The target is the head decoration protein from an unclassified Mesorhizobium.

Target sequence: MWTENVALVAHEGRHAAEFILSEGNGHISRDLGKAGATLAPGAVVKLSGNKLVSYDGTGTVAGIMMYDCVDDAIVTFIVRKAEVNGKLLTSTEQTSGEIDAGAIAGLLALGIAVR

Starting nanobody binder, numbered sequentially along the chain: QVQLQESGGGLVQPGGSLRLSCAASGTDHNMYYMGWYRQAPGKERELVASIIDDEDTYYAESVEGRFTISRDNVKNTLYLQMNSLKPEDTAMYYCRDDQRGSWGQGTQVTVSS

Predicted structure:
Amino acid sequence: MWTENVALVAHEGRHAAEFILSEGNGHISRDLGKAGATLAPGAVVKLSGNKLVSYDGTGTVAGIMMYDCVDDAIVTFIVRKAEVNGKLLTSTEQTSGEIDAGAIAGLLALGIAVR
Amino acid sequence: QVQLQESGGGLVQPGGSLRLSCAASGTDHNMYYMGWYRQAPGKERELVASIIDDEDTYYAESVEGRFTISRDNVKNTLYLQMNSLKPEDTAMYYCRDDQRGSWGQGTQVTVSS
Repeated sequence: MWTENVALVAHEGRHAAEFILSEGNGHISRDLGKAGATLAPGAVVKLSGNKLVSYDGTGTVAGIMMYDCVDDAIVTFIVRKAEVNGKLLTSTEQTSGEIDAGAIAGLLALGIAVR
Repeated sequence: QVQLQESGGGLVQPGGSLRLSCAASGTDHNMYYMGWYRQAPGKERELVASIIDDEDTYYAESVEGRFTISRDNVKNTLYLQMNSLKPEDTAMYYCRDDQRGSWGQGTQVTVSS
């Protein structure tokens, strides 16, 4: 059960930011990208052409989505210098509610620690 | 859930200016990604400008330096200031909630001498 204060129950920050345990100052952990699909917060992504799509076990992990978005949206996403809760991430490959080993290795290669 | 209503379009001479507005209603949520798109007759809809989390902006090359995207989070209104308008800017202009995919109905901009 999560704790609420009476006047300021806000859930959008919790959904979008919950996977981030730490990140670099001044948003140095984030870049701009173009969405190539509908994506959810915590989705591990790769580039297909010049657009971000869900990581599917092939290709190179590009980062992690921060917020909901739809195709062709310009978005910010986590690309480096962050520590994240792996249980709150998703990829196209599923294993007992955790992202696949390829996604974890790809994030580590970017300098994103998965806990 | 969000409803978007564009306004501010019209007929203008080349070199003129227009300011488009997009009023958002039906949500208390932050809309972190919003954009302006346009569609000229016989062409595909294209992104014109995006505003990201109130801090970052993106512009298509064809409008950079002439158009400015902004928003007022108190009024839940997205703006597009369009300066130095050219005939090539003639199109139906739409705002979109780029998180959820909701579109406005569009407002026509016509630049003609």

All structures and binding outcomes here come from computed models of the complex, not from measurements.

Step 1. What does D56I, in the binder's CDR2, do to the starting design?

Result: It is predicted to improve binding. Asp56 only grazes the target's Leu32 and Thr76, whereas Ile56 rests against Leu32, taking over that contact from binder Ile52. A hydrophobic side chain probably suits this leucine better than a charged one. The variant becomes the template, the best design so far, on which further substitutions are made.

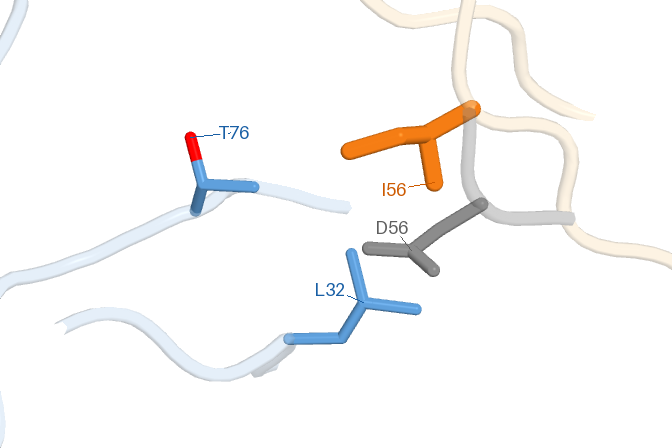
D56I beside target Leu32 and Thr76, with the old side chain gray, the new one orange and target residues blue. Only one of the repeated predictions is pictured each time, with dashes for its possible hydrogen bonds; some don't hold up in repeat predictions, and the text doesn't count them.

Step 2. How does the template fare with Y32R+D98Y, in CDR1 and CDR3?

Result: The variant is far less likely to bind, by the model, and is dropped. In the template, Tyr32 lies against target Tyr67, while Asp98 touches target Ala73 and forms a backbone-to-backbone hydrogen bond with target Val70. The variant cannot be placed reliably, so its contacts are unknown, and neither substitution can be blamed alone.

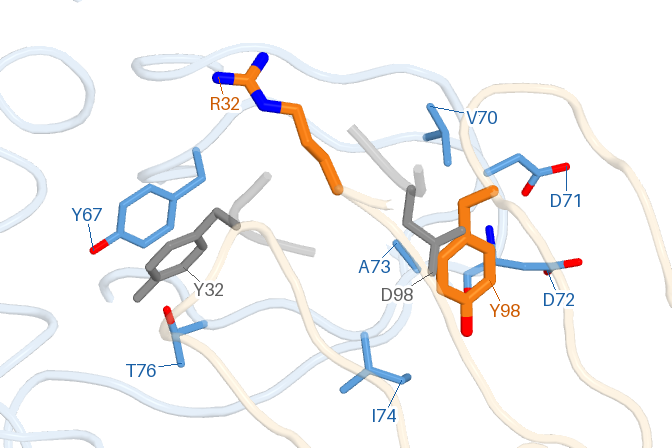
Y32R+D98Y with target Tyr67, Val70, Ala73 and nearby residues.

Step 3. What follows from Y58K, in CDR2?

Result: A much weaker binder is expected, so Tyr58 stays. Its ring lies against target Ile74, and with lysine there the model finds no convincing binding position. A flexible, charged side chain may be a poor cover for this hydrophobic residue.

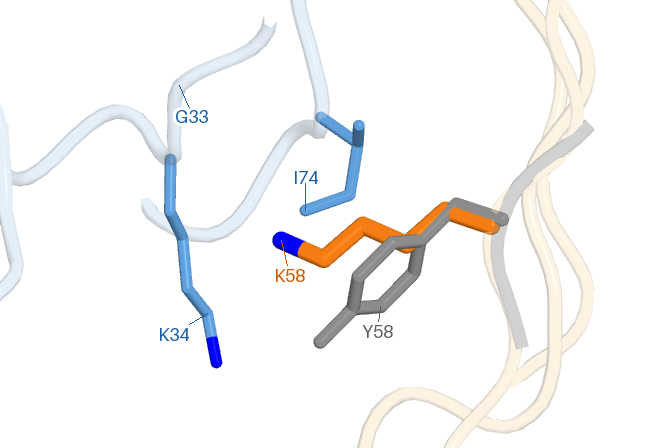
Y58K laid onto the template's pose, near target Gly33, Lys34 and Ile74.

Step 4. What happens when D53E lengthens an acidic side chain in CDR2?

Result: The design is more likely to bind, by the model, and becomes the template. Asp53 has no consistent partner, but Glu53 forms a salt bridge with target Arg30 and both packs against and hydrogen-bonds to target Tyr67. The extra methylene appears to bring the carboxylate within reach. Binder Ile52 meanwhile loses a contact with target Val75.

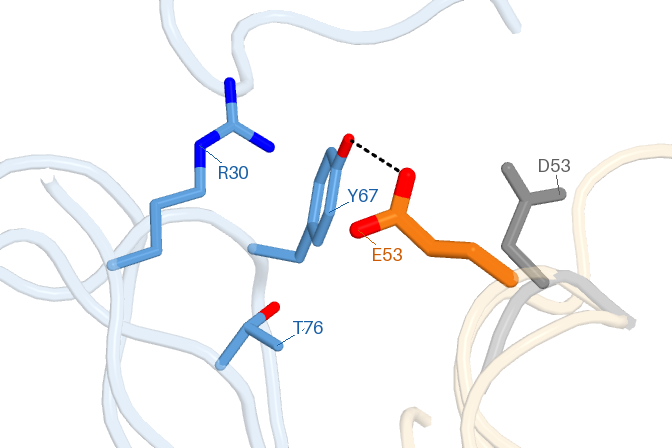
D53E with target Arg30, Tyr67 and Thr76, the old binder laid onto the new pose.

Step 5. How does S50T, which adds a methyl group in CDR2, affect the design?

Result: It is predicted to impair binding, and Ser50 is kept. Both serine and threonine touch target Ile74, and binder Ile52 even regains target Val75. The contacts do not explain the loss.

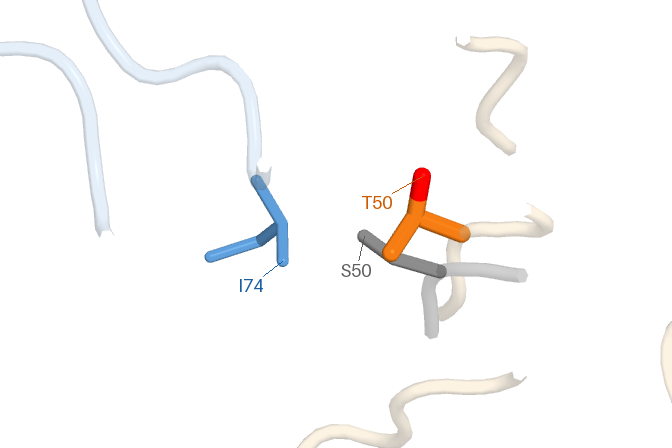
S50T next to target Ile74.

Step 6. What comes of N30L+Q99Y, in CDR1 and CDR3?

Result: The pair is predicted to impair binding severely and is set aside. Asn30 brushes target Glu12, while Leu30 has no lasting contact. Tyr99 lies against target Tyr67 and Asp68 but lacks the hydrogen bond from Gln99 to the Asp68 backbone. The binder shifts, and its Glu53 loses the Arg30 salt bridge and its packing against Tyr67. That wider disturbance may be the cost, whichever substitution causes it.

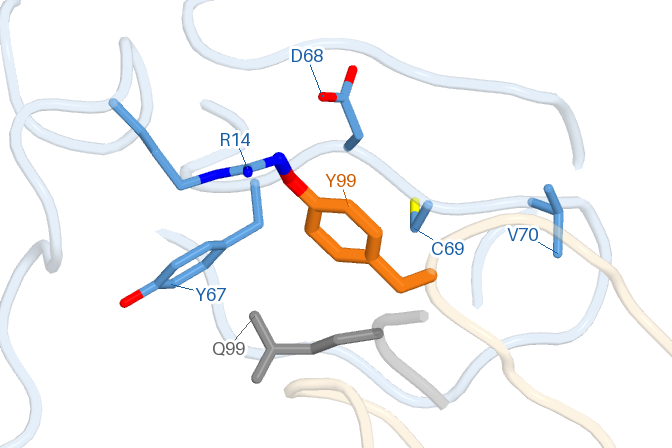
Q99Y among target Arg14, Tyr67, Asp68, Cys69 and Val70.

Step 7. What is the effect of Y33V+Y58S, in CDR1 and CDR2?

Result: By the model, binding becomes far less likely, and the template stands. Val33 still touches target Tyr67 and Val75, but lacks the tyrosine's contact with Cys69 and its hydrogen bond to the Thr76 backbone. Ser58 hardly reaches target Ile74. The binder moves, breaking its Glu53 salt bridge and Gln99 hydrogen bond. The smaller side chains probably underfill the interface, though their effects cannot be separated.

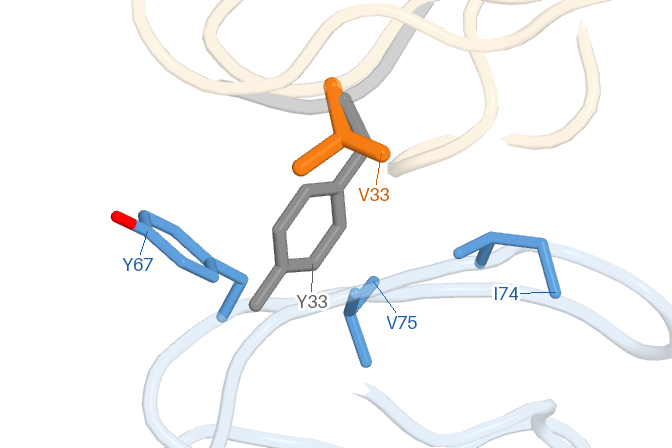
Y33V with target Tyr67, Ile74 and Val75, the old binder laid onto the new pose.

Step 8. What about E55D, which shortens an acidic side chain in CDR2?

Result: This variant is expected to be a weaker binder, so Glu55 remains. Neither residue keeps a steady hold on the target, and the contacts offer no explanation.

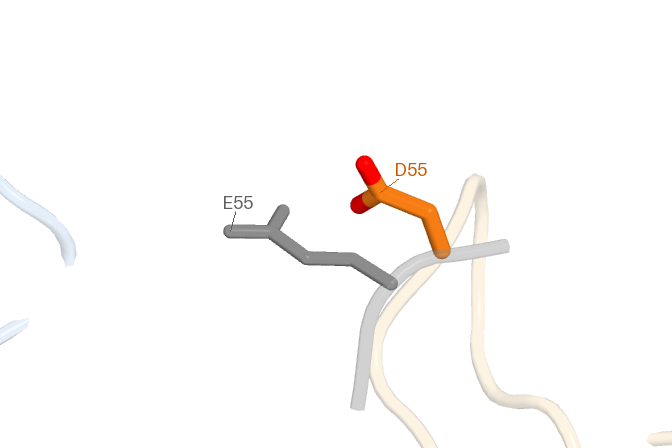
E55D, with no target residue close enough to be drawn.

Step 9. How does the design respond to G101K, in CDR3?

Result: The substitution is predicted to impair binding sharply and is discarded. Gly101 sits just within reach of target Val70, and the lysine variant yields no dependable complex. There may be too little room for a long side chain, or the loop may need glycine's flexibility.

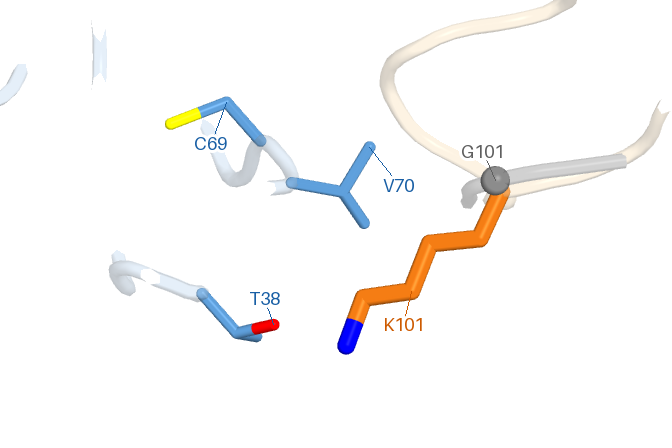
G101K laid onto the template's pose, near target Thr38, Cys69 and Val70.

Step 10. What does H29N do in CDR1?

Result: Predicted binding is about the same, and the template keeps His29. Its faint contact with target Glu12 disappears with asparagine, as does the hydrogen bond from binder Gln99 to the target's Asp68 backbone. Neither interaction seems essential.

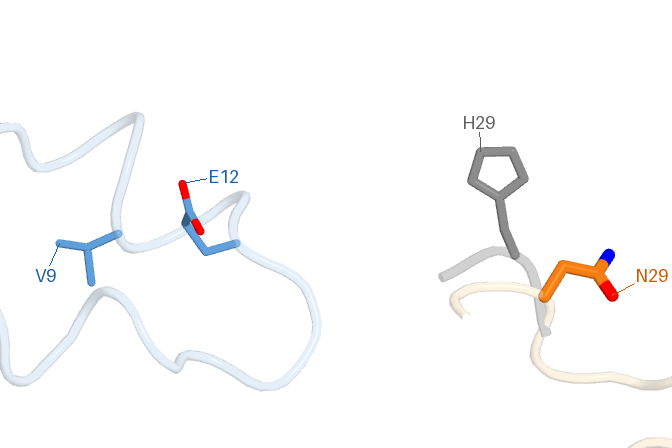
H29N near target Val9 and Glu12.

Step 11. What happens when D98E lengthens an acidic side chain in CDR3?

Result: The variant is expected to be a far weaker binder and is not kept. Asp98 bonds to target Val70 through its backbone and nestles against target Ala73, whereas Glu98 gives no trustworthy placement. Since the charge is unchanged, side-chain fit or loop shape probably matters here.

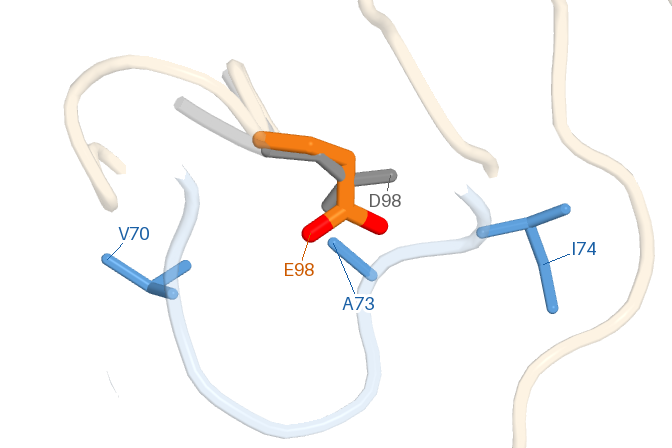
D98E laid onto the template's pose, with target Val70, Ala73 and Ile74.

Step 12. Where does T27I+I52L, in CDR1 and CDR2, leave the design?

Result: A stronger binder is expected, and both substitutions enter the template. Thr27 has no stable contact, while Ile27 skims target Trp2. Leu52 packs against target Ile74 and Val75, where Ile52 meets Ile74 and Thr76. Nearby, binder Glu53 gains packing against Thr76, and binder Asp54 gains a hydrogen bond to target His27. The hydrogen bonds from Glu53 to Tyr67 and from Gln99 to the Asp68 backbone are lost. CDR2 may settle more favorably, but this step cannot divide the credit.

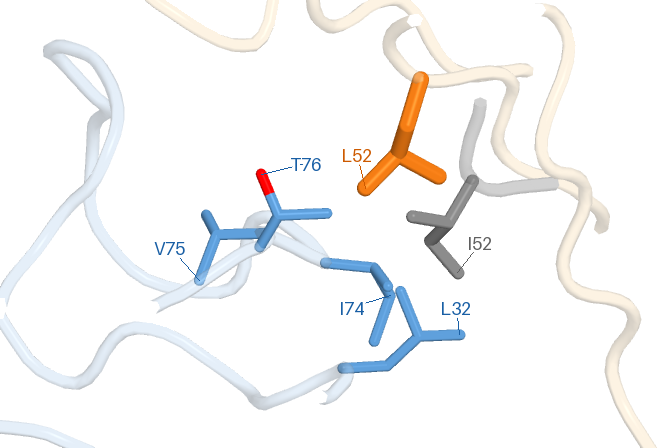
I52L with target Leu32, Ile74, Val75 and Thr76.

Step 13. How does I27N, a polar substitution in CDR1, compare with the template?

Result: The two are about equally likely to bind, by the model, and Ile27 stays. Asn27 lightly touches target Met1 as well as Trp2, and binder Ile56 loses its contact with target Leu32. Position 27 does not appear to need a hydrophobic side chain.

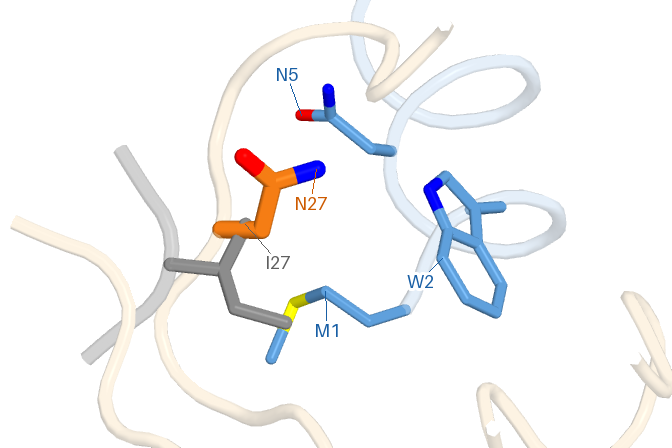
I27N near target Met1, Trp2 and Asn5.

Step 14. What does Y32T+L52H bring to CDR1 and CDR2?

Result: The pair is predicted to impair binding and is dropped. Thr32 preserves the contact with target Tyr67. His52 adds target Leu32 and Thr76 to leucine's partners and hydrogen-bonds to the Ile74 backbone. Binder Ile56 gains Thr76, while binder Ser50 loses Ile74. Burying a polar ring might cost more than the new contacts return, though Thr32 could also contribute.

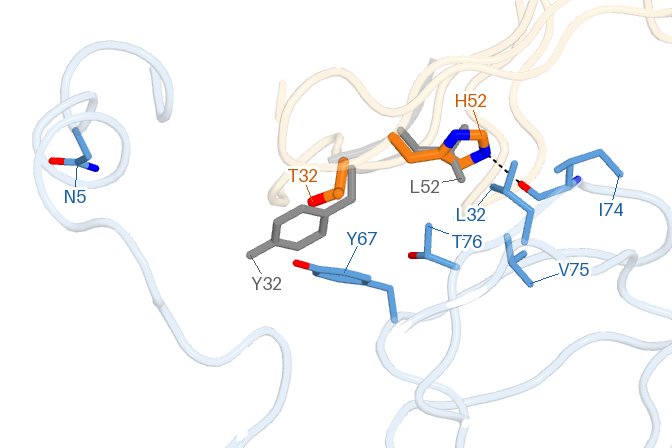
Y32T+L52H with target Asn5, Leu32, Tyr67, Ile74, Val75 and Thr76.

Step 15. What is the outcome of R96H, in CDR3?

Result: The model makes this design much less likely to bind, so Arg96 is retained. Arginine hydrogen-bonds to the backbone of target Asp71, whereas histidine merely grazes target Val70, probably because it is too short. The binder shifts, and its Ser50, Leu52 and Ile56 lose their packing against target Ile74, Val75 and Leu32, respectively.

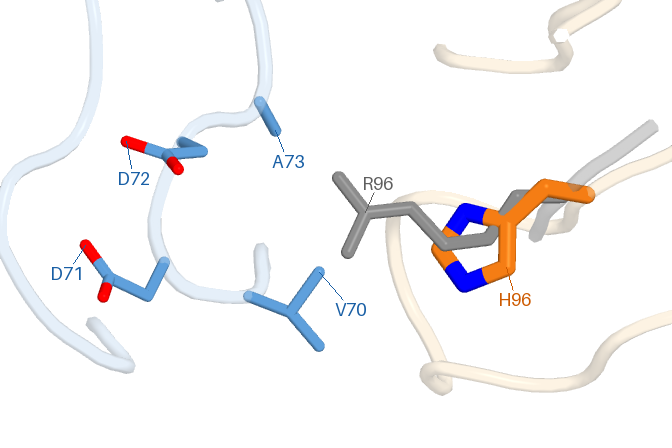
R96H beside target Val70, Asp71, Asp72 and Ala73.

Step 16. What does E53D do now that CDR2 carries Leu52?

Result: It is expected to give a weaker binder, and Glu53 stays. Asp53 keeps the salt bridge with target Arg30, the packing against Tyr67 and a hydrogen bond to Thr76, but no longer packs against Thr76. Glutamate's extra length seems to offer something beyond charge.

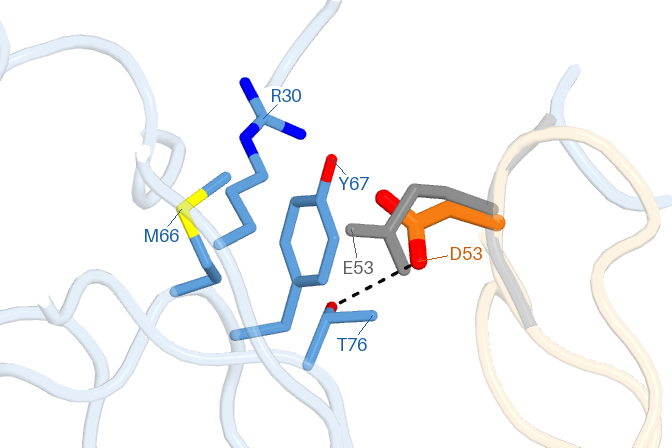
E53D with target Arg30, Met66, Tyr67 and Thr76.

Step 17. How does L52I+E53D, restoring two starting residues in CDR2, turn out?

Result: It is predicted to impair binding greatly, and the template is unchanged. Ile52 touches target Thr76 as well as Ile74 and Val75, but Asp53 has no steady partner. Hydrogen bonds from binder Tyr33, Asp54 and Gln99 to target Thr76, His27 and Asp68, respectively, also go. The drop exceeds that of E53D alone, suggesting that Leu52 helps position its acidic neighbor.

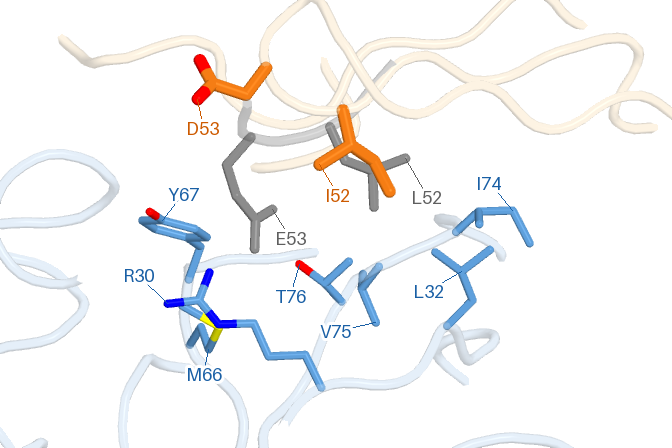
L52I+E53D with target Arg30, Tyr67, Ile74, Val75, Thr76 and nearby residues.

Step 18. What happens with Y32T+Y58H, in CDR1 and CDR2?

Result: Predicted binding hardly changes, and the pair is not adopted. Thr32 still meets target Tyr67, and His58 holds target Ile74 while giving up Leu32. Binder Leu52 gains target Thr76, but binder Glu53, Asp54 and Ile56 lose contacts with Tyr67, His27 and Leu32, respectively. Histidine may supply the flat ring that lysine and serine lack at position 58.

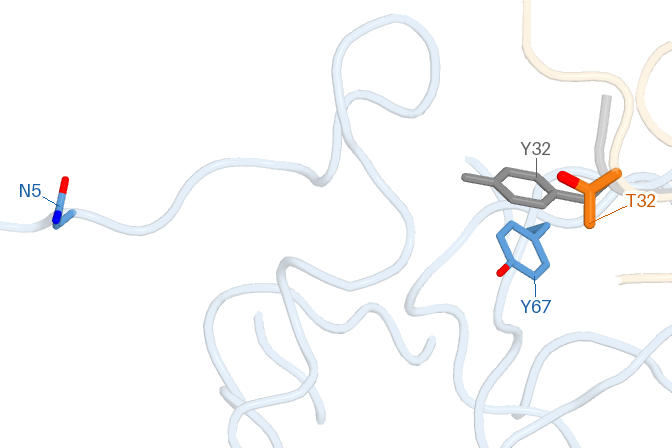
Y32T near target Asn5 and Tyr67.

Step 19. What does D98G do in CDR3?

Result: A far weaker binder is expected, and Asp98 is kept. With glycine, no reliable complex emerges to compare with aspartate's contacts at target Val70 and Ala73. Glycine could in principle make the same backbone hydrogen bond, so the aspartate side chain may help hold the loop in shape.

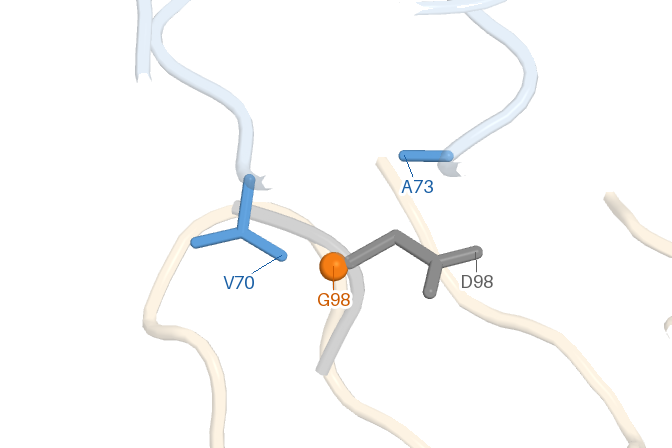
D98G laid onto the template's pose, with target Val70 and Ala73.

The best design overall is the template from step 12, carrying T27I+I52L+D53E+D56I. It is expected to be a far stronger binder than the starting nanobody, and its interface is modelled with confidence.

Final sequence: QVQLQESGGGLVQPGGSLRLSCAASGIDHNMYYMGWYRQAPGKERELVASILEDEITYYAESVEGRFTISRDNVKNTLYLQMNSLKPEDTAMYYCRDDQRGSWGQGTQVTVSS

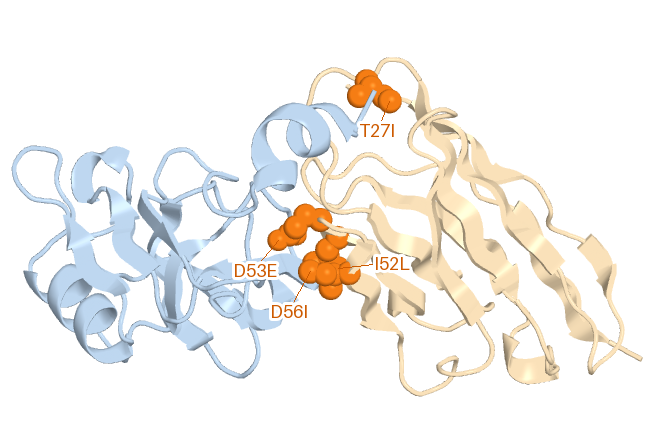
The final complex, with the target pale blue, the binder pale orange and the side chains of T27I+I52L+D53E+D56I as orange spheres.

The predictions favor a binder that covers the target's hydrophobic strand residues Leu32, Ile74 and Val75. On the binder, that means leucine at 52, a nonpolar side chain such as isoleucine at 56, a ring at 58, and serine over threonine at 50. Binder Tyr33 extends this surface to target Tyr67, Cys69 and Thr76, although it is never changed alone. Beside the patch, glutamate at 53 is favored for pairing with target Arg30. In CDR3, the models favor keeping Arg96 and Asp98, which hydrogen-bond to the target backbone at Asp71 and Val70, along with Gly101.

Binder positions 27 and 29 look more tolerant, and 32 may accept threonine. The predictions argue against lysine at 58 or 101, histidine at 96, a longer or absent side chain at 98, and shorter acids at 53 or 55. They also caution against pursuing extra contacts for their own sake, since a variant can touch more of the target and still be modelled as a weaker binder.